# Antibody edits against a Spiribacter DUF4325 protein

The target is a DUF4325 domain-containing protein from Spiribacter.

Target sequence: MTSAIKPEGSDLASRATGAALRESIEQSARDDGLATVDLSGVQTLAESFADEAFGVLALRHGVDWVVEHVEFHGASEAVLTTIARVIDRRYPVEVA

Starting antibody Fv, numbered sequentially along each chain: VH: EVQLQESGPSLVKPSQTLSLTCSVTGDSENSLSWSWIRKFPGNKLEYMGYIIYKILTLYHPSLKSRISITRDTSKNQHYLQLSSVTTEDTATYYCANLVLDYWGEGTLVTVSA VL: DIVLTQSPATLSVTPGDSVSLSCRASQSVSNFLHWYQQKSHESPRLLIKYASTLQSGIPSRFSGSGSGTDFTLSINSVETEDFGMYFCQQEYGVLATFGGGTKLEIK

This is the structural model for those sequences.
Amino acid sequence: MTSAIKPEGSDLASRATGAALRESIEQSARDDGLATVDLSGVQTLAESFADEAFGVLALRHGVDWVVEHVEFHGASEAVLTTIARVIDRRYPVEVA
Amino acid sequence: EVQLQESGPSLVKPSQTLSLTCSVTGDSENSLSWSWIRKFPGNKLEYMGYIIYKILTLYHPSLKSRISITRDTSKNQHYLQLSSVTTEDTATYYCANLVLDYWGEGTLVTVSA
Amino acid sequence: DIVLTQSPATLSVTPGDSVSLSCRASQSVSNFLHWYQQKSHESPRLLIKYASTLQSGIPSRFSGSGSGTDFTLSINSVETEDFGMYFCQQEYGVLATFGGGTKLEIK
Repeated sequence: MTSAIKPEGSDLASRATGAALRESIEQSARDDGLATVDLSGVQTLAESFADEAFGVLALRHGVDWVVEHVEFHGASEAVLTTIARVIDRRYPVEVA
Repeated sequence: EVQLQESGPSLVKPSQTLSLTCSVTGDSENSLSWSWIRKFPGNKLEYMGYIIYKILTLYHPSLKSRISITRDTSKNQHYLQLSSVTTEDTATYYCANLVLDYWGEGTLVTVSA
Repeated sequence: DIVLTQSPATLSVTPGDSVSLSCRASQSVSNFLHWYQQKSHESPRLLIKYASTLQSGIPSRFSGSGSGTDFTLSINSVETEDFGMYFCQQEYGVLATFGGGTKLEIK
């Protein structure tokens, strides 16, 4: 574990800060092969933030990549469930 | 397209363990999370629990002592085990994704002596 | 436990009628309330997500409204294929719960 990514604040709600977190995750995975996301102290995780940070991440790289390269630390069951729900809603992507 | 199919016995005796398999085909082979739901006679739906692979398993509190949901990624399957069944566990059992927008066809399980 | 109470239990209508189905939550679920249709011998089908967002492929005669604790599914000009069971489902808690359902049947 080289360094943890800790989003600022206990109320994670904006798509812009979600995108910044996703980019940090992608960078850490490129640099270290693993991104550790410290979600301790997070009380509120809006679906819009979660989708931008993790839903889009899974869409770009696939769910297997997320399982292999991302660890969640300190997250509540509610936070983890929100993350899983946003991933599940974007994946699989159907193309007609 | 995602396709889910439940399989297992249609008749189970009281006190036994009910074991069901959900087989998944299509793009959902990479899905992280899976659910089990049952519908009792009289149309009552109960969300039994879910698994978020390698992260979290969460169960309905009334079932917590006798339920197990597991996954085998190499077979694209996930499993329900419900121990110590009674006739009150007679229901149609469905597997689904976590957000419940893809459901299997359902399988009726009767618990009877 | 978040309890969802649906009313009426049965609603008998003639094709062409417009109807509303009620779902009331025991505590606020914000807009994390979804509606499903289940016809005989079929699996549930998602109609409305997040209280009011129509799922792709669902006819526009279906609509949803409400937030917090009071939610309504509306069907404008019921068609014969609409008869069946309707369930609300909350996604606010970590464990989903369902309403008891409303049976929509031909009068």

Every structure and outcome here is a computed prediction, and none is a laboratory measurement.

## The CDR-H1, CDR-H3 and light-chain loops

What does heavy-chain N30L with light-chain G93W do to binding? Predicted binding suffers relative to the starting design, our first reference. There, N30 touches target Y91, and G93 makes a backbone hydrogen bond with target R85. Tryptophan may crowd that bond, but the variant has no reliable pose to inspect.

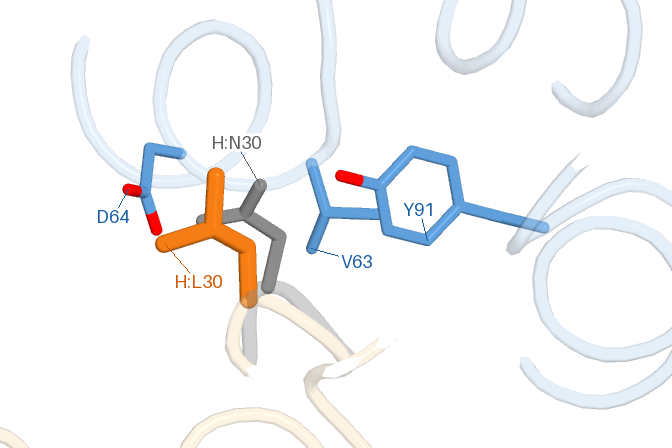
Heavy-chain N30L laid onto the reference pose, with the old side chain gray, the new one orange and target V63, D64 and Y91 blue. Only one of the repeated predictions is pictured each time, with dashes for its possible hydrogen bonds; the discussion ignores those that don't recur across predictions.

Is heavy-chain N97V with light-chain G93P a tighter or looser binder? Looser, by prediction, and its placement is uncertain. Valine cannot reproduce N97's side-chain hydrogen bond to target D88, while proline restricts the backbone that meets target R85.

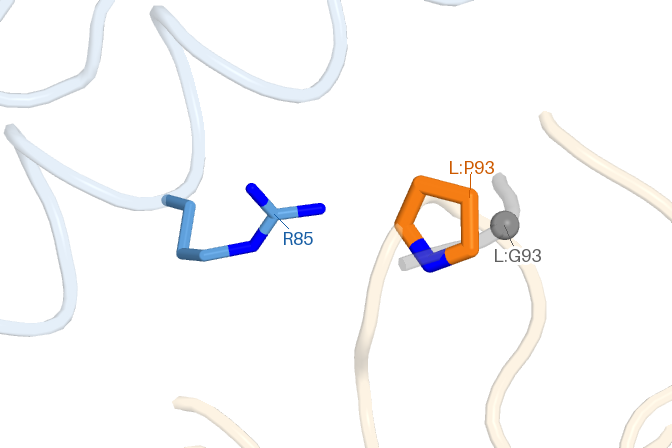
Light-chain G93P beside target R85.

Does heavy-chain I55T/L98F strengthen or weaken the complex? It greatly weakens the modelled complex, leaving no dependable pose. In the reference, I55 rests against target F72 and L80, and L98 against target A84, R85 and D88. Threonine offers less hydrophobic surface, and phenylalanine may be too bulky.

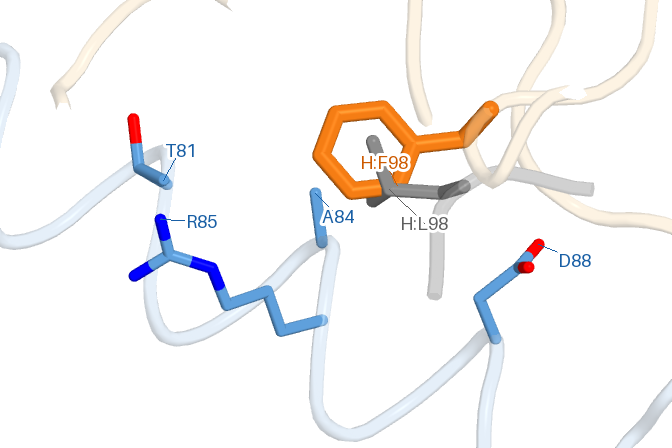
Heavy-chain L98F near target T81, A84, R85 and D88.

How does heavy-chain L32P/N97V affect binding? Computed binding falls sharply, with no settled pose. L32 normally contacts target V63, and proline could distort its loop, CDR-H1. Valine again removes the side chain that bonds to target D88.

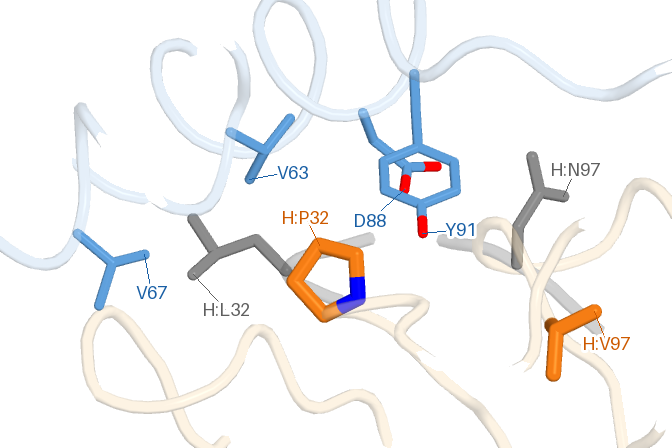
Heavy-chain L32P/N97V near target V63, V67, D88 and Y91.

Does heavy-chain L98K/Y102L bind more tightly or more loosely? Far more loosely, the prediction says, without a trustworthy pose. Lysine could pair with target D88, but it also brings positive charge near target R85. Leucine replaces the ring that lies against target P92.

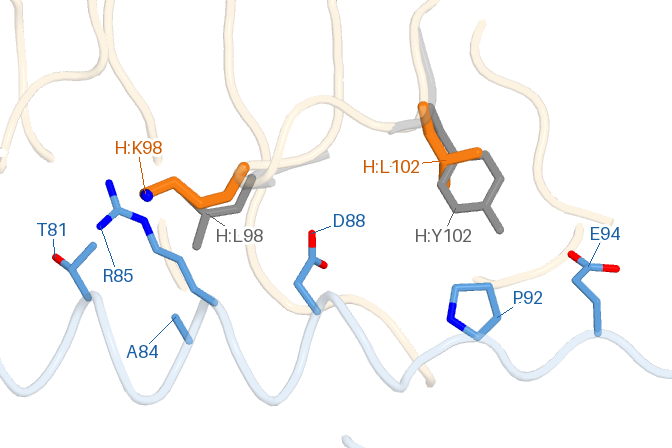
Heavy-chain L98K/Y102L laid onto the reference pose near target A84, R85, D88 and P92.

Is the complex stronger or weaker with heavy-chain L98F and light-chain Y50Q? It is predicted to be much weaker, and its geometry is unresolved. Light-chain Y50 hydrogen-bonds to target E47 and R89 and leans against R89. Glutamine can form hydrogen bonds but lacks that flat ring, and L98F remains a suspect too.

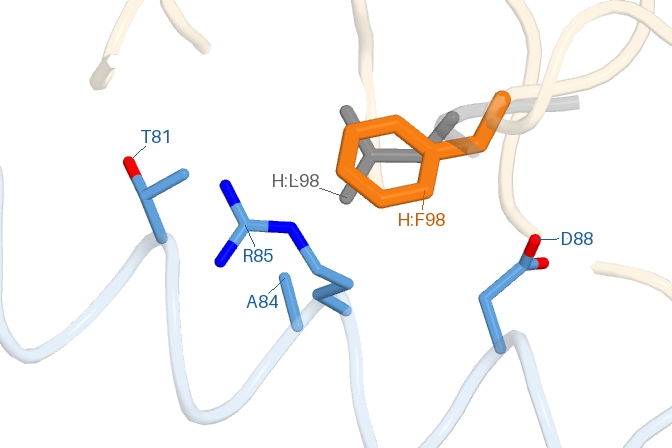
Heavy-chain L98F beside target A84, R85 and D88.

## Around target D88 and Y91

What effect does heavy-chain S31R/L98I have? Predicted binding improves greatly, and this variant becomes the reference. S31 only grazes target V63 and D88, whereas R31 forms a salt bridge with D88, hydrogen-bonds to its backbone and lies against target Y91. Heavy-chain D27 and E29 also gain hydrogen bonds to Y91. I98 keeps leucine's contacts, so the long, positive arginine is the more visible explanation, though neither edit is tested alone.

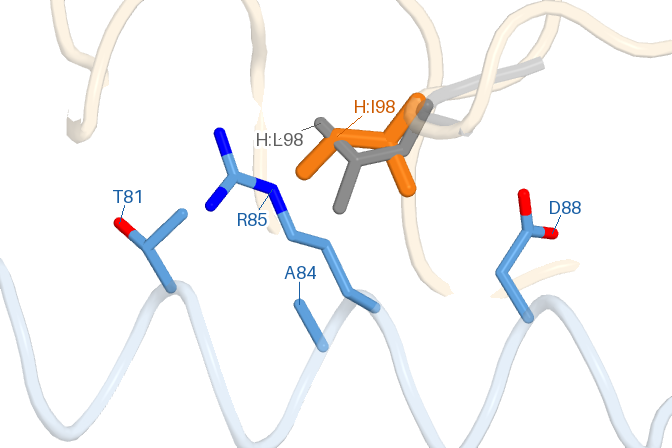
Heavy-chain L98I near target T81, A84, R85 and D88.

Is heavy-chain I98L with light-chain E91D tighter or looser than this reference? Computed binding is looser. Position 98 keeps its contacts, and the shorter aspartate retains the salt bridge to target R89 while escaping the like charge of target E47. The cost may lie elsewhere: heavy-chain D27 loses target Y91, and heavy-chain Y53 loses target V67.

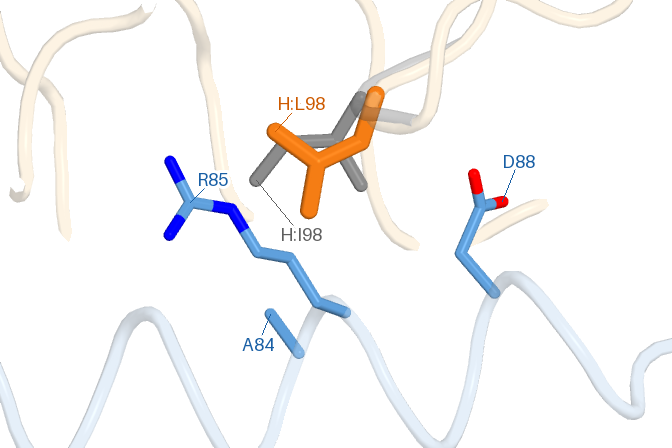
Heavy-chain I98L beside target A84, R85 and D88.

Does heavy-chain L56N/V99F strengthen or weaken the complex? It weakens it severely in the prediction, and no clear pose emerges. Asparagine is a polar substitute for L56, which touches target E77 and L80. V99 fits against target R85, D88 and R89, where a ring may lack room.

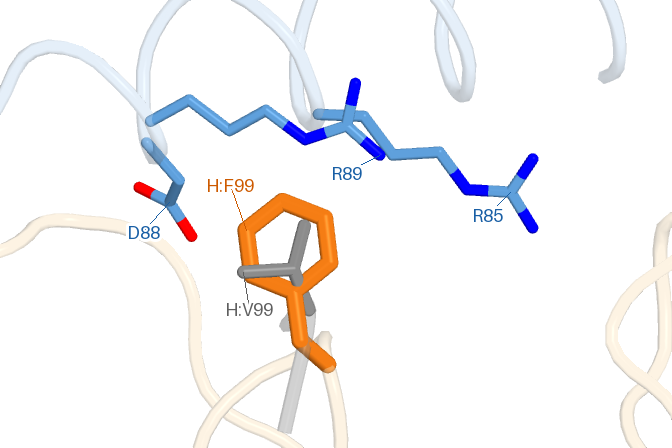
Heavy-chain V99F near target R85, D88 and R89.

How does binding respond to heavy-chain R31H/S33P? It is expected to suffer badly, with the pose left uncertain. Histidine is shorter than arginine and mostly uncharged, making it a poor salt-bridge partner for target D88. S33 only brushes target A84 and D88, but proline could reshape the loop.

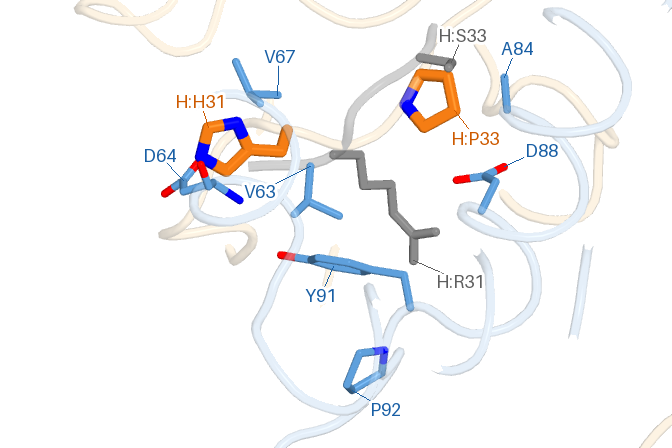
Heavy-chain R31H/S33P laid onto the reference pose near target A84, D88 and Y91.

Does heavy-chain E29K with light-chain E91D tighten or loosen binding? It loosens predicted binding. K29 still touches target Y91 but loses the backbone hydrogen bond, and heavy-chain D27 lets go of Y91. Light-chain D91 keeps its bonds to target R85 and R89 but no longer nestles against R85.

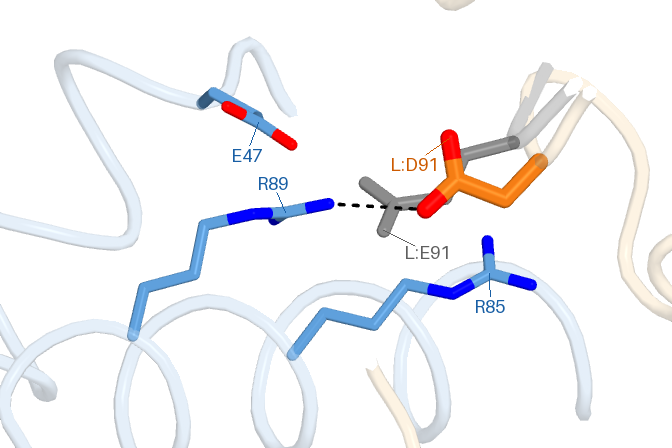
Light-chain E91D near target E47, R85 and R89.

Is the complex stronger or weaker with heavy-chain L32I/V99W? Much weaker, as modelled. I32 keeps target V63 and gains a backbone hydrogen bond to target Y91, but loses target A84 and I87. W99 still meets target R85, D88 and R89, yet the pose shifts and heavy-chain D27 and E29 lose their bonds to Y91. Tryptophan's bulk may force that shift.

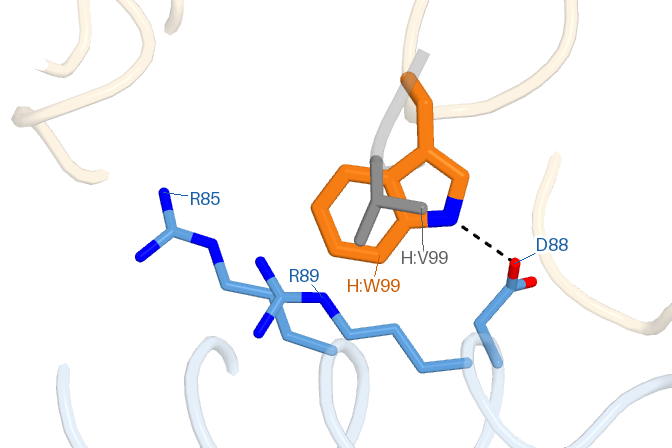
Heavy-chain V99W beside target R85, D88 and R89.

What does heavy-chain N30M/R31V do to binding? Computed binding declines. Both new side chains touch target Y91, but the backbone hydrogen bonds from heavy-chain positions 29 and 30 to Y91 disappear, as do R31's bonds to target D88. Hydrophobic contact apparently fails to compensate.

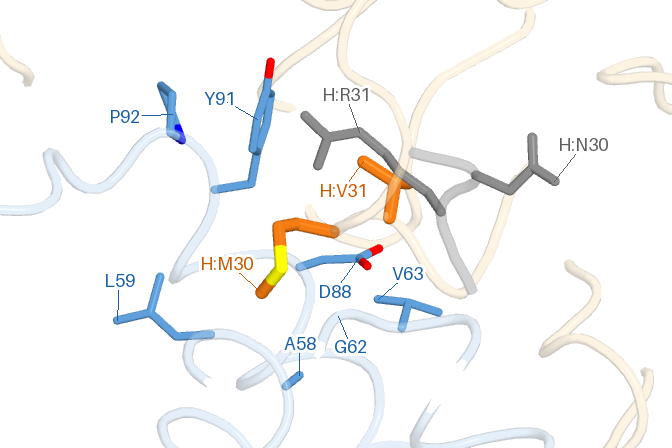
Heavy-chain N30M/R31V near target V63, D88 and Y91.

Is heavy-chain S28G/E29T a tighter or looser binder? Tighter, by prediction, and it becomes the reference. Position 28 skims target Y91 before and after, while T29 gives up glutamate's backbone bond and close contact with Y91. Heavy-chain D27 also loses Y91, and heavy-chain I98 loses target A84. These losses do not explain the gain, though a more flexible, less acidic loop might settle better.

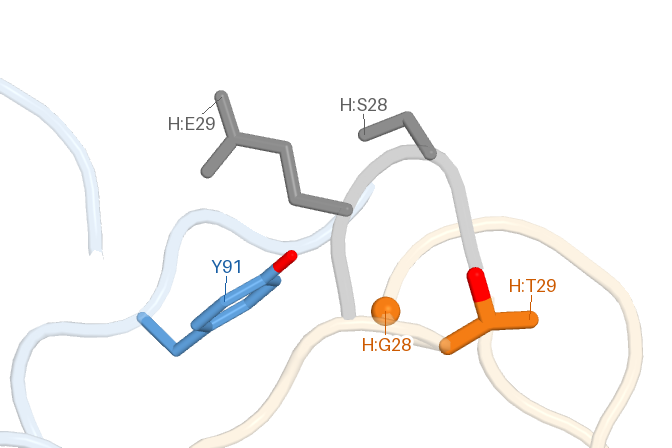
Heavy-chain S28G/E29T near target Y91, with the old binder laid onto the new pose.

## CDR-H2 and its partner loops

Does heavy-chain L58V with light-chain E91F strengthen or weaken the complex? The modelled complex is far weaker and adopts a different pose, in which neither new residue holds a consistent contact. L58 had touched target E77, and light-chain E91 had engaged target R85 and R89. Phenylalanine cannot replace the salt bridge to R89.

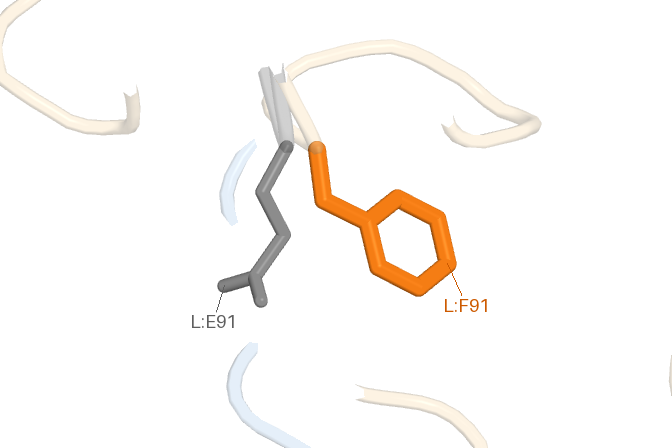
Light-chain E91F, with the old binder laid onto the new pose and no target residue close enough to draw.

How does heavy-chain R31L/L56R affect binding? Predicted binding drops steeply. R56 preserves the contacts with target E77 and L80 but forms no salt bridge. L31 touches target D88 and Y91 without arginine's bonds, and heavy-chain N97 loses D88 too. Leaving that acidic side chain without partners is a plausible cause.

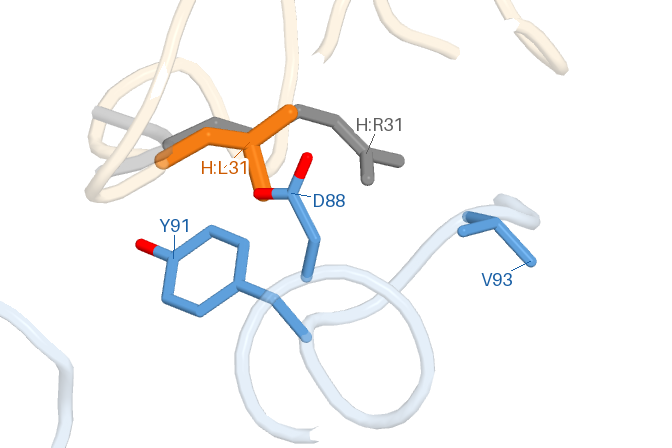
Heavy-chain R31L near target D88, Y91 and V93.

Does heavy-chain K54N/I98L bind more tightly or more loosely? More loosely, according to the prediction. N54 loses lysine's faint contact with target V67, while L98 adds target A84 and a backbone bond to target D88. Despite other gains, heavy-chain L32, I55 and N97 lose close contact with target I87, F72 and D88, respectively, which may tip the balance.

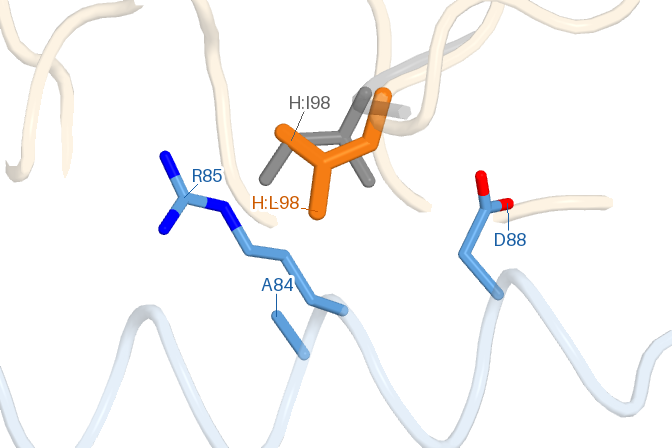
Heavy-chain I98L near target A84, R85 and D88.

## What this target wants

The best design carries heavy-chain S28G/E29T/S31R/L98I. It has a confidently modelled interface and is predicted to bind far better than the start.

Its sequence is: VH: EVQLQESGPSLVKPSQTLSLTCSVTGDGTNRLSWSWIRKFPGNKLEYMGYIIYKILTLYHPSLKSRISITRDTSKNQHYLQLSSVTTEDTATYYCANIVLDYWGEGTLVTVSA VL: DIVLTQSPATLSVTPGDSVSLSCRASQSVSNFLHWYQQKSHESPRLLIKYASTLQSGIPSRFSGSGSGTDFTLSINSVETEDFGMYFCQQEYGVLATFGGGTKLEIK

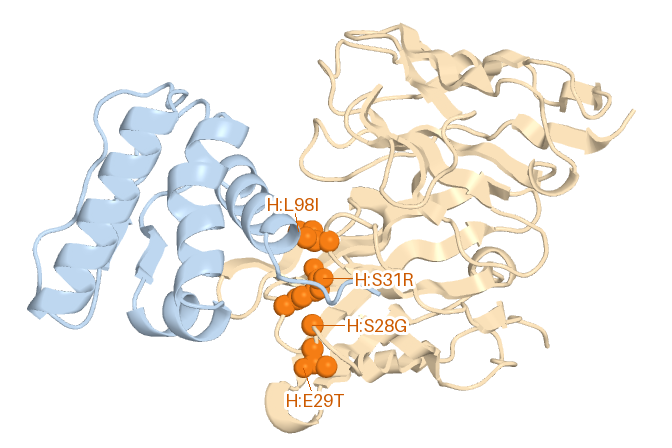
The final complex, with the target pale blue, the binder pale orange and the changed side chains as orange spheres.

The predictions favor a binder built around the target helix bearing R85, D88 and R89. Target D88 pairs with a long positive side chain at heavy-chain 31 and a hydrogen-bonding asparagine at heavy-chain 97. Target R89 meets light-chain E91 and Y50, while target R85 bonds to the backbone of light-chain 91, 93 and 94.

Around these polar contacts, the predictions favor aliphatic side chains: heavy-chain I98 and V99 against the helix, L32 against target V63 and I87, and I55, L56 and L58 across target F72, L80 and E77. Glycine and threonine are favored as a pair at heavy-chain 28 and 29, so hydrogen bonds from that loop to target Y91 appear negotiable.

Since every variant pairs two edits, individual blame remains an inference. Still, the predictions argue against aromatic bulk at heavy-chain 98 or 99, proline at heavy-chain 32 or 33, replacing light-chain G93 with tryptophan or proline, and giving up the salt bridges to target D88 and R89.